# A nanobody against arsenate reductase

The surface this nanobody covers lies on the arsenate reductase of Uliginosibacterium sp. It takes in a strand near the C-terminus, the helix and loop that follow it, and a neighboring helical patch from earlier in the chain. All the structures and binding outcomes described here are computational predictions, and none has been measured.

Target sequence: MAMTTIYGIKNCDTMRKAFSWLDARRQSYTFIDFKKSPPSRQLLEEWLGRASWQQLINSKGTTWRKLPESDKLGLNSESACQLMLAHPSLIKRPILASGKAFVIGFDQAAYLSIFGDEDA

Starting nanobody: EVQLQASGGGFVQPGGSLRLSCAASGYIFGYNVMGWFRQAPGKEREFVSAIFDFKRTATYYADSVKGRFTISRDNSKNTVYLQMNSLRAEDTATYYCAPTNVIVSDGGIAYADYWGQGTQVTVSS

In silico complex, binder last:
Amino acid sequence: MAMTTIYGIKNCDTMRKAFSWLDARRQSYTFIDFKKSPPSRQLLEEWLGRASWQQLINSKGTTWRKLPESDKLGLNSESACQLMLAHPSLIKRPILASGKAFVIGFDQAAYLSIFGDEDA
Amino acid sequence: EVQLQASGGGFVQPGGSLRLSCAASGYIFGYNVMGWFRQAPGKEREFVSAIFDFKRTATYYADSVKGRFTISRDNSKNTVYLQMNSLRAEDTATYYCAPTNVIVSDGGIAYADYWGQGTQVTVSS
Repeated sequence: MAMTTIYGIKNCDTMRKAFSWLDARRQSYTFIDFKKSPPSRQLLEEWLGRASWQQLINSKGTTWRKLPESDKLGLNSESACQLMLAHPSLIKRPILASGKAFVIGFDQAAYLSIFGDEDA
Repeated sequence: EVQLQASGGGFVQPGGSLRLSCAASGYIFGYNVMGWFRQAPGKEREFVSAIFDFKRTATYYADSVKGRFTISRDNSKNTVYLQMNSLRAEDTATYYCAPTNVIVSDGGIAYADYWGQGTQVTVSS
């Protein structure tokens, strides 16, 4: 059985949708709340090895808009990692890691393929 | 390192059909998602379709191609196909395929590099 971890911030609509989807299908998972357990540099480096920072950062939210323009200029993998360390709310959510799968945001087709109906 | 070769492109009139193929060379057994992407001259590369093959097969389509394109997989040949029907001029692009285990749900899947040159689809009257 592959371990499933879902990351994010508890009071978010997309998180609620993901939890409801998983619970309705009786899937086991560990939730890591960024407010209680901010991501380590090692975790973010691991994620940046799998996805680009543009895929990981929510550039359409309030936290992004409040950043000084100098912090947003000329971003690369390293400086984006620093931003996410300083501001975990920049990270898109949910993030689901299950076996080899890494899903950024809530995607029903992906979740259906990953979990199926086998353990109902 | 995985190399993927898209093939099956060509010239077709509006309303016509083409079937693209994506075959792997090298090691691909670590990937459960195959995505099709396209890039028209002077435009950013955009997501077209993906097939997810974890515990069960699922498919996803960009809104611009939904209902016209069908992605499928032939496991016996380790090949993914994109059947493109009702083609329009705006479908003209170079089409690429890429394997991944990373899925982004916001409708505009951005991903890292692909390998190979892709295959040209030209739709013109």

Numbering runs sequentially along each chain, without an antibody scheme. At the start, the nanobody's CDR3 runs along the target strand, pairing backbone to backbone with target F102 and I104, while CDR2 lies against the helix around target S113. Every change is made in the nanobody, and each mutant is compared with the working design, the best found up to that point.

## The strand edge and the helix beside it

The first mutant combines N32Q in CDR1 with V104L in CDR3, and it ranks worse. Position 32 only grazes target K100 with either side chain. V104 rests on target Q55 and I104, whereas leucine only brushes I104 and D107, which suggests that the longer side chain fits this spot poorly. New contacts from framework Y60 to target D107 and A110 do not compensate.

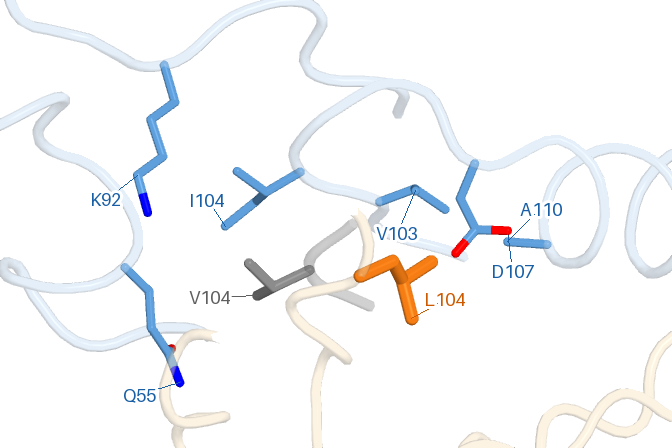
V104L near target Q55, I104 and D107, with the old side chain gray, the new one orange and target residues blue. Dashes in these pictures mark polar contacts in a single prediction; the text goes by what most predictions agree on, which may be fewer bonds.

F52K, D53I and F54L, all in CDR2, are strongly disfavored by the calculation. F52 had covered target A109 and A110, and F54 had lain against A101, S113 and I114; D53 hardly reached the target. The mutant has no reliable pose. Putting a charge where a ring covered small nonpolar residues is a plausible cause, but the changes cannot be separated.

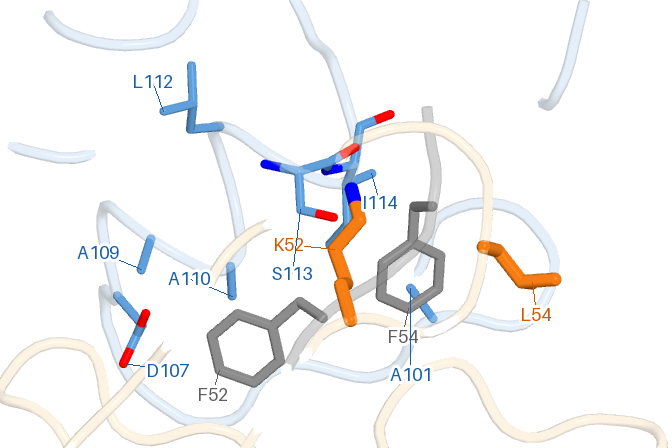
F54L and F52K laid onto the earlier pose, with target A101, A109, A110, S113 and I114.

G30D, alone in CDR1, leaves the ranking about the same. Aspartate could in principle pair with target K100, but here it makes only the glancing contact that glycine did. The working design stays as it is.

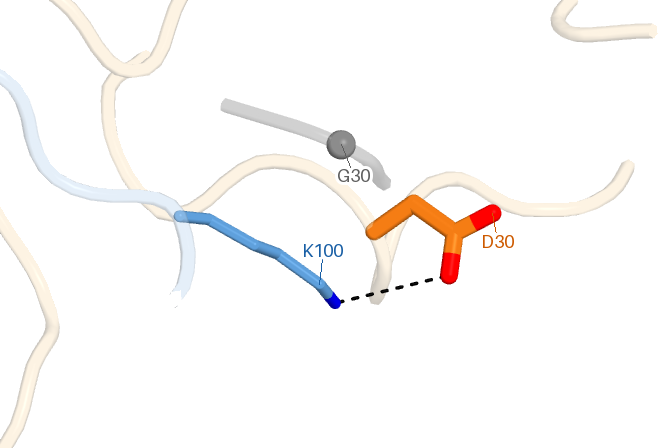
G30D beside target K100.

With F52V, A58S and S105G together, the design ranks worse, and its placement becomes uncertain. Binder F52 and A58 had both rested on target A109, while S105 hydrogen-bonded to the backbone of I104 and lay against G105 and D107. Less nonpolar cover on the helix and a more flexible CDR3 could each contribute.

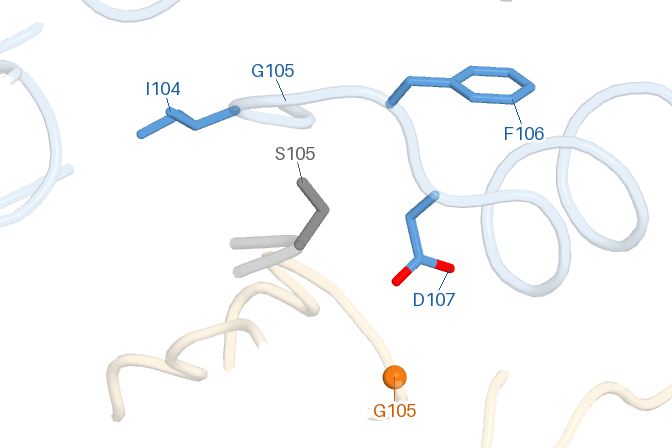
S105G laid onto the earlier pose, with target I104, G105, F106 and D107.

## The far end of CDR3 and the CDR2 turn

The single change A110G in CDR3 is favored by the calculation. The alanine's backbone had hydrogen-bonded to target Q55, and glycine makes only light contact with R50, A51 and Q55. The gains are next door: the backbone of binder I109 now bonds to Q55, and binder Y111 picks up target G49 and a main-chain hydrogen bond with R50. Glycine probably lets the loop settle into a shape that alanine hinders. This mutant becomes the working design.

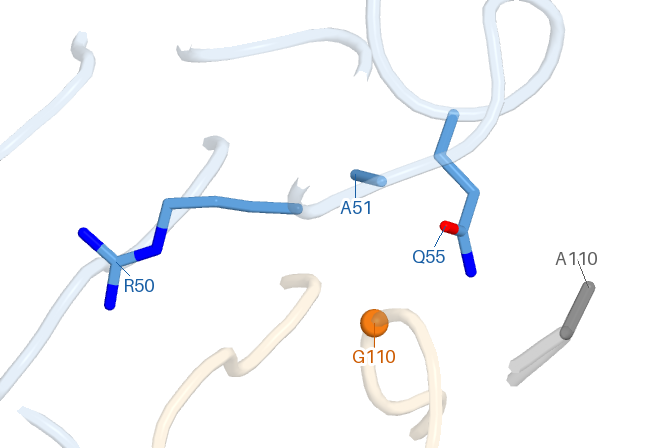
A110G near target R50, A51 and Q55, with the old binder laid onto the new pose.

Next come V33I, R56Y and Y111G, which together rank far worse. Position 33 has no lasting target contact either way. Tyrosine at 56 keeps the backbone bonds to target S113 but gives up arginine's salt bridge to D117. The larger loss is at 111, where tyrosine had spread across target G49 through S52 and glycine scarcely reaches the surface. Binder I109 also lets go of Q55, so release of this end of CDR3 is the likeliest explanation.

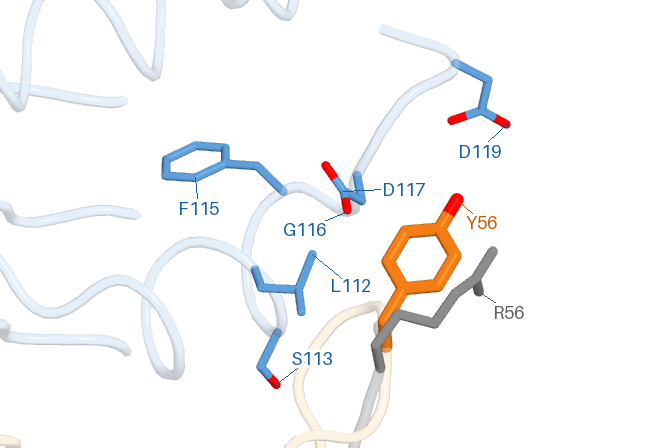
R56Y among target S113, F115, G116 and D117.

The calculation strongly disfavors F54Y with N101Q and V104A. Y54 gains a hydrogen bond to the backbone of target K100 but loses phenylalanine's contacts with S113. In CDR3, Q101 no longer pairs with the backbone of target F102, and A104 loses valine's packing against Q55. Lengthening one side chain and shortening another appears to loosen CDR3 along the strand.

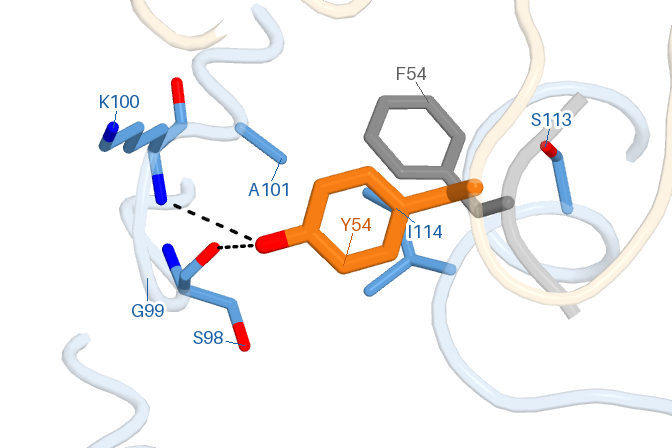
F54Y with target K100, A101, S113 and I114.

A mutant carrying K55I, R56A and G110H also ranks far worse. Isoleucine preserves lysine's contacts with target S113 through G116. Alanine at 56 keeps its backbone bonds but loses G116 and the D117 salt bridge. Histidine at 110 only skims target Q55, and neighboring Y111 loses G49, S52 and its backbone bond to R50. Either weakened region could account for the drop.

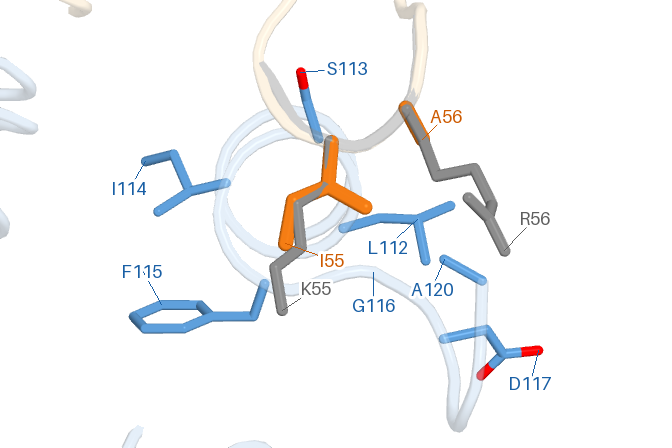
K55I and R56A beside target S113, I114, F115, G116 and D117.

Pairing F54Y with G110Y gives a far worse ranking. This time Y54 reproduces phenylalanine's contacts with target A101, S113 and I114. Y110 finds no stable partner, and the contacts that arrived with glycine disappear: binder I109 with Q55, and binder Y111 with G49 and the R50 backbone. That points to bulk at 110 as the likely problem.

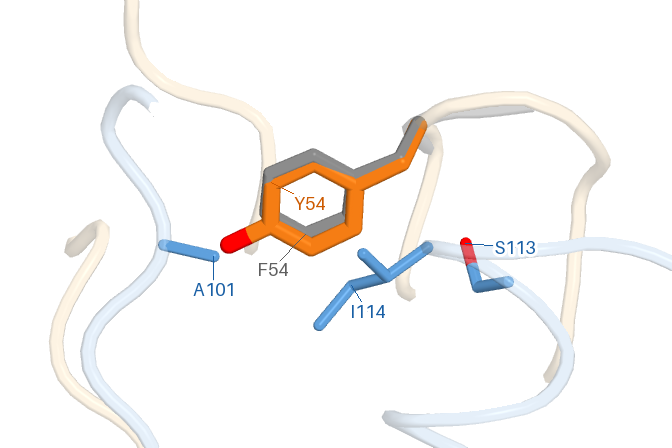
F54Y against target A101, S113 and I114.

## CDR3 near target R50

On its own, V102D is disfavored by the calculation. Valine lies against target R50 and F102; aspartate keeps both contacts and adds a salt bridge to R50. The contacts alone therefore do not explain the result. Stripping water from a carboxylate beside an aromatic ring may cost more than the ion pair returns, and valine is also better suited to an extended backbone.

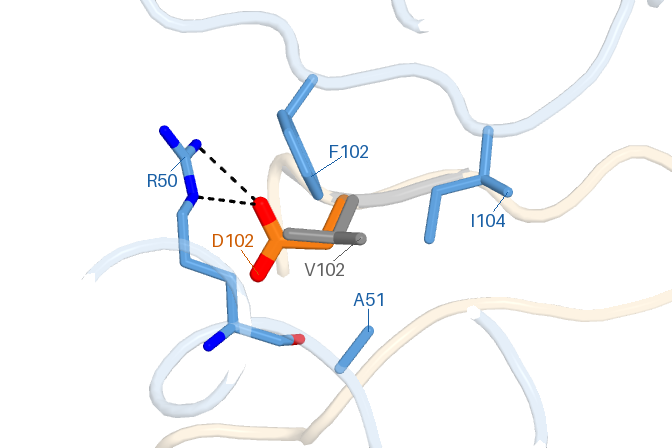
V102D with target R50, A51, F102 and I104.

N101S, D106G and Y111E together rank worse. Serine loses asparagine's packing on target K100 and the backbone pairing with F102. G106 trades a marginal contact with target K92 for a backbone hydrogen bond to D107. Glutamate at 111 still meets A51 and S52 but loses G49 and R50, despite a charge that complements the arginine. The losses at 101 and 111 presumably outweigh the gain.

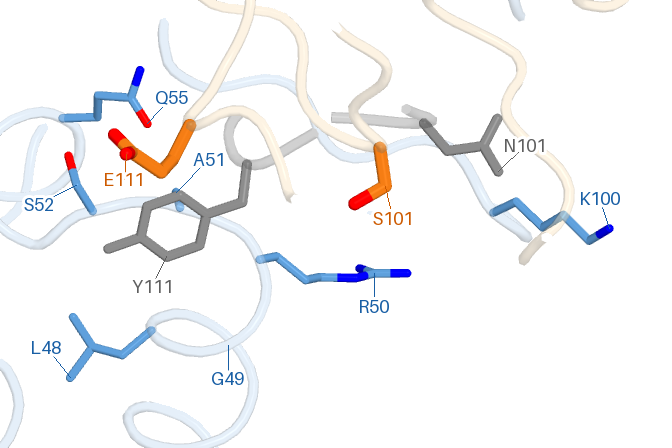
Y111E and N101S near target G49, R50, A51, S52 and K100.

## The helix end and its flanking patches

R56Y joined with I103L ranks better. Tyrosine gives up the salt bridge to target D117 but lies on L112 and G116, keeping the backbone bonds to S113. Leucine retains the strand pairing with target F102 and I104 and the contact with target A110, though it leaves V103. Nearby, binder F52 gains S113 and I114, K55 bonds to the backbone of F115, and F54 loses its packing on S113. CDR2 seems to reseat on the helix, although neither change can claim the credit alone. Both enter the working design.

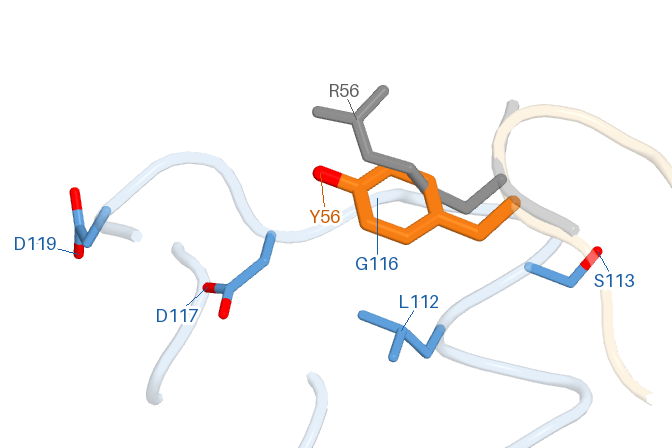
R56Y with target L112, S113, G116 and D117.

The combination of G110H and Y111F is strongly disfavored. Histidine rests on target Q55 and bonds to it through the backbone, while binder I109 loses its own bond there. F111 gives up the whole G49 to S52 patch that tyrosine covered, and a regained salt bridge from binder D106 to target K92 does not make up for it. The missing hydroxyl may matter, but so may displacement of the loop by histidine.

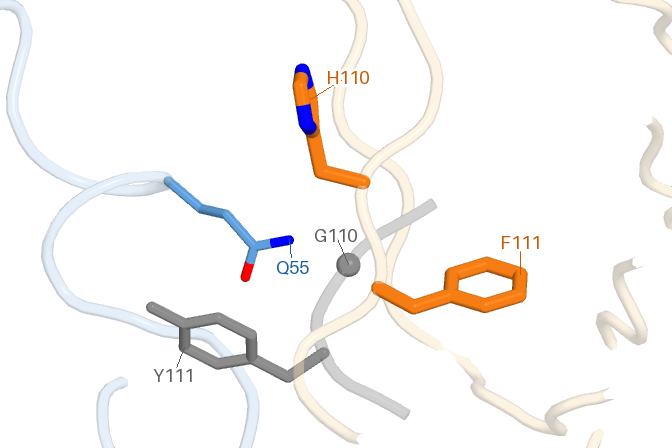
Y111F and G110H near target Q55, with the old binder laid onto the new pose.

The calculation favors G30D, V33I and F54G together. D30 now forms a salt bridge with target K100, while I33 remains without a steady partner. Glycine at 54 surrenders phenylalanine's packing on target A101 and I114, and CDR2 loses some hydrogen bonds to S113 and F115, though K55 gains G116. The contacts only partly explain the improvement. Since G30D alone made no difference earlier, its salt bridge may depend on the changes around it. All three are carried forward.

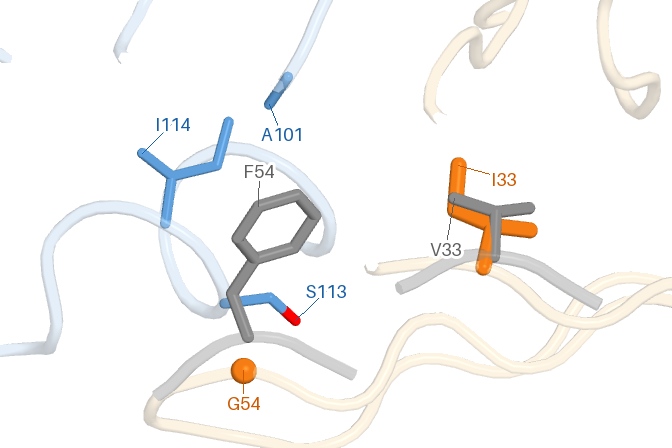
F54G and V33I, with target A101, S113 and I114.

D30L, F52H and L103G produce a mutant that ranks far worse and cannot be placed with confidence. Leucine cannot keep the salt bridge to target K100, and histidine puts a more polar ring where F52 met target A110, S113 and I114. Glycine removes the side chain that lay on target V103, D107 and A110. Any of these could unsettle the interface.

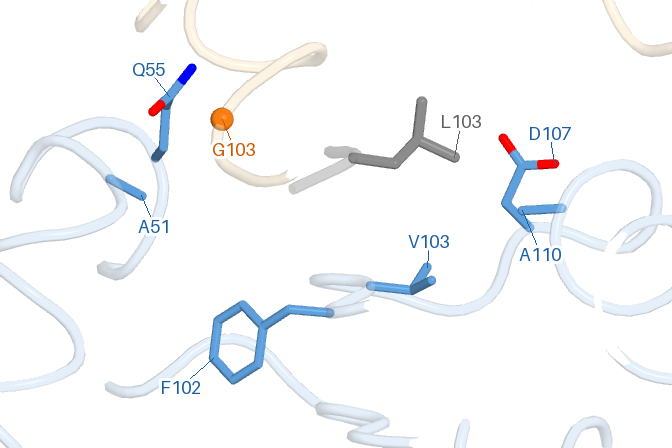
L103G laid onto the earlier pose, with target F102, V103, D107 and A110.

Changing F52I, N101D and G110Q at once is strongly disfavored, again without a dependable pose. The mutant removes the ring from the target helix, charges the residue that paired with target F102, and adds a side chain where glycine sat near R50 and Q55. Which matters most is unresolved.

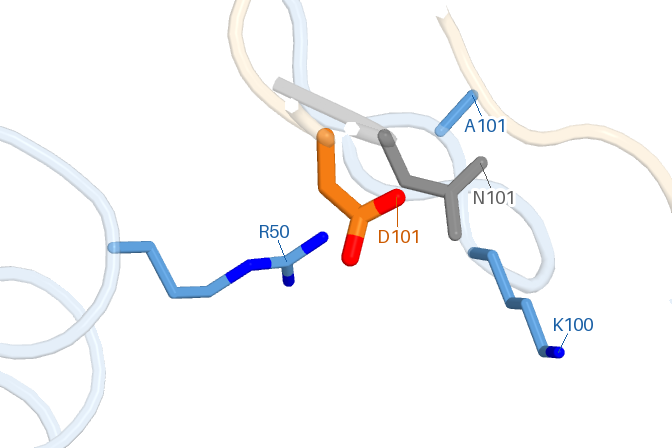
N101D near target R50, K100 and A101.

With K55R, N101F and G110N, the ranking is far worse and no trustworthy pose emerges. Arginine keeps the charge of the lysine that lay on target F115 and G116. The more drastic changes are a large ring beside target K100 and F102 and the loss of glycine at 110, so these are the more likely causes.

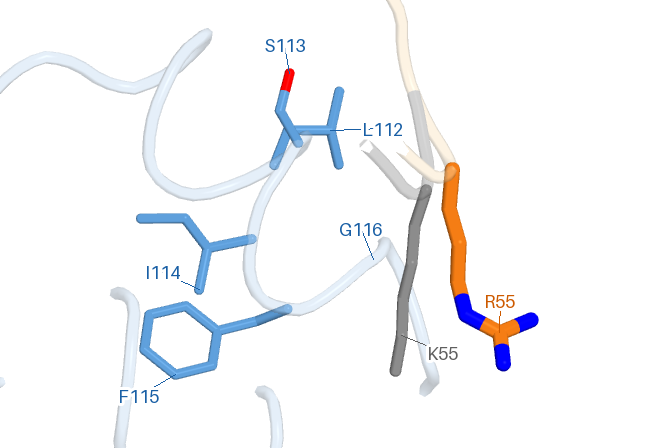
K55R laid onto the earlier pose, with target S113, I114, F115 and G116.

## What this surface asks of a binder

The best design carries G30D, V33I, F54G, R56Y, I103L and A110G. It ranks far better than the starting nanobody, and its interface is predicted with confidence.

Final nanobody: EVQLQASGGGFVQPGGSLRLSCAASGYIFDYNIMGWFRQAPGKEREFVSAIFDGKYTATYYADSVKGRFTISRDNSKNTVYLQMNSLRAEDTATYYCAPTNVLVSDGGIGYADYWGQGTQVTVSS

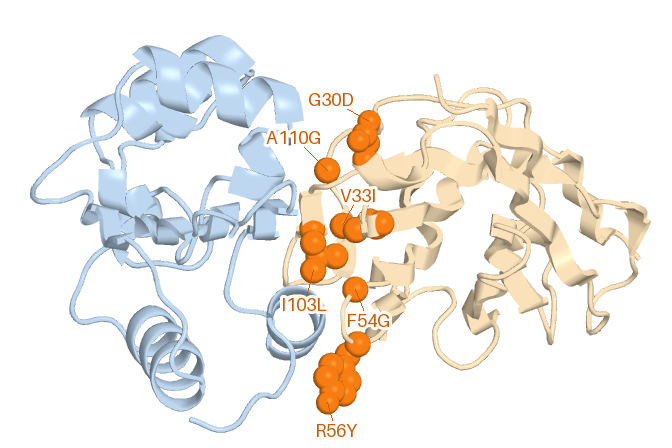
The final complex, with the target pale blue, the binder pale orange and the side chains that differ from the start as orange spheres.

The predictions favor a CDR3 that pairs with the target strand at F102 and I104, using asparagine at binder 101, aliphatic residues at 102 through 104, and serine at 105. Further along, they favor glycine at binder 110, which appears to let I109 bond to target Q55 and Y111 lie across target G49 through S52. Every other residue tried at 110 accompanies a poorer ranking, though only alanine is compared in isolation.

On the target helix, the calculation prefers phenylalanine at binder 52 over target A110, S113 and I114. Every mutant replacing it loses a reliable pose, although each carries other changes too. Binder 55 and 56 hold S113 through their backbones, tyrosine suits 56 in the company of L103, and the ring at 54 is dispensable in the final context.

Charge is useful only selectively. Binder D30 and D106 pair with target K100 and K92 in the final model, but the bridge to D117 can be given up, and the one from binder 102 to R50 comes with a worse ranking. The predictions argue against a carboxylate at 102, bulk at 110, and any change that pulls Y111 off its patch or breaks the strand pairing.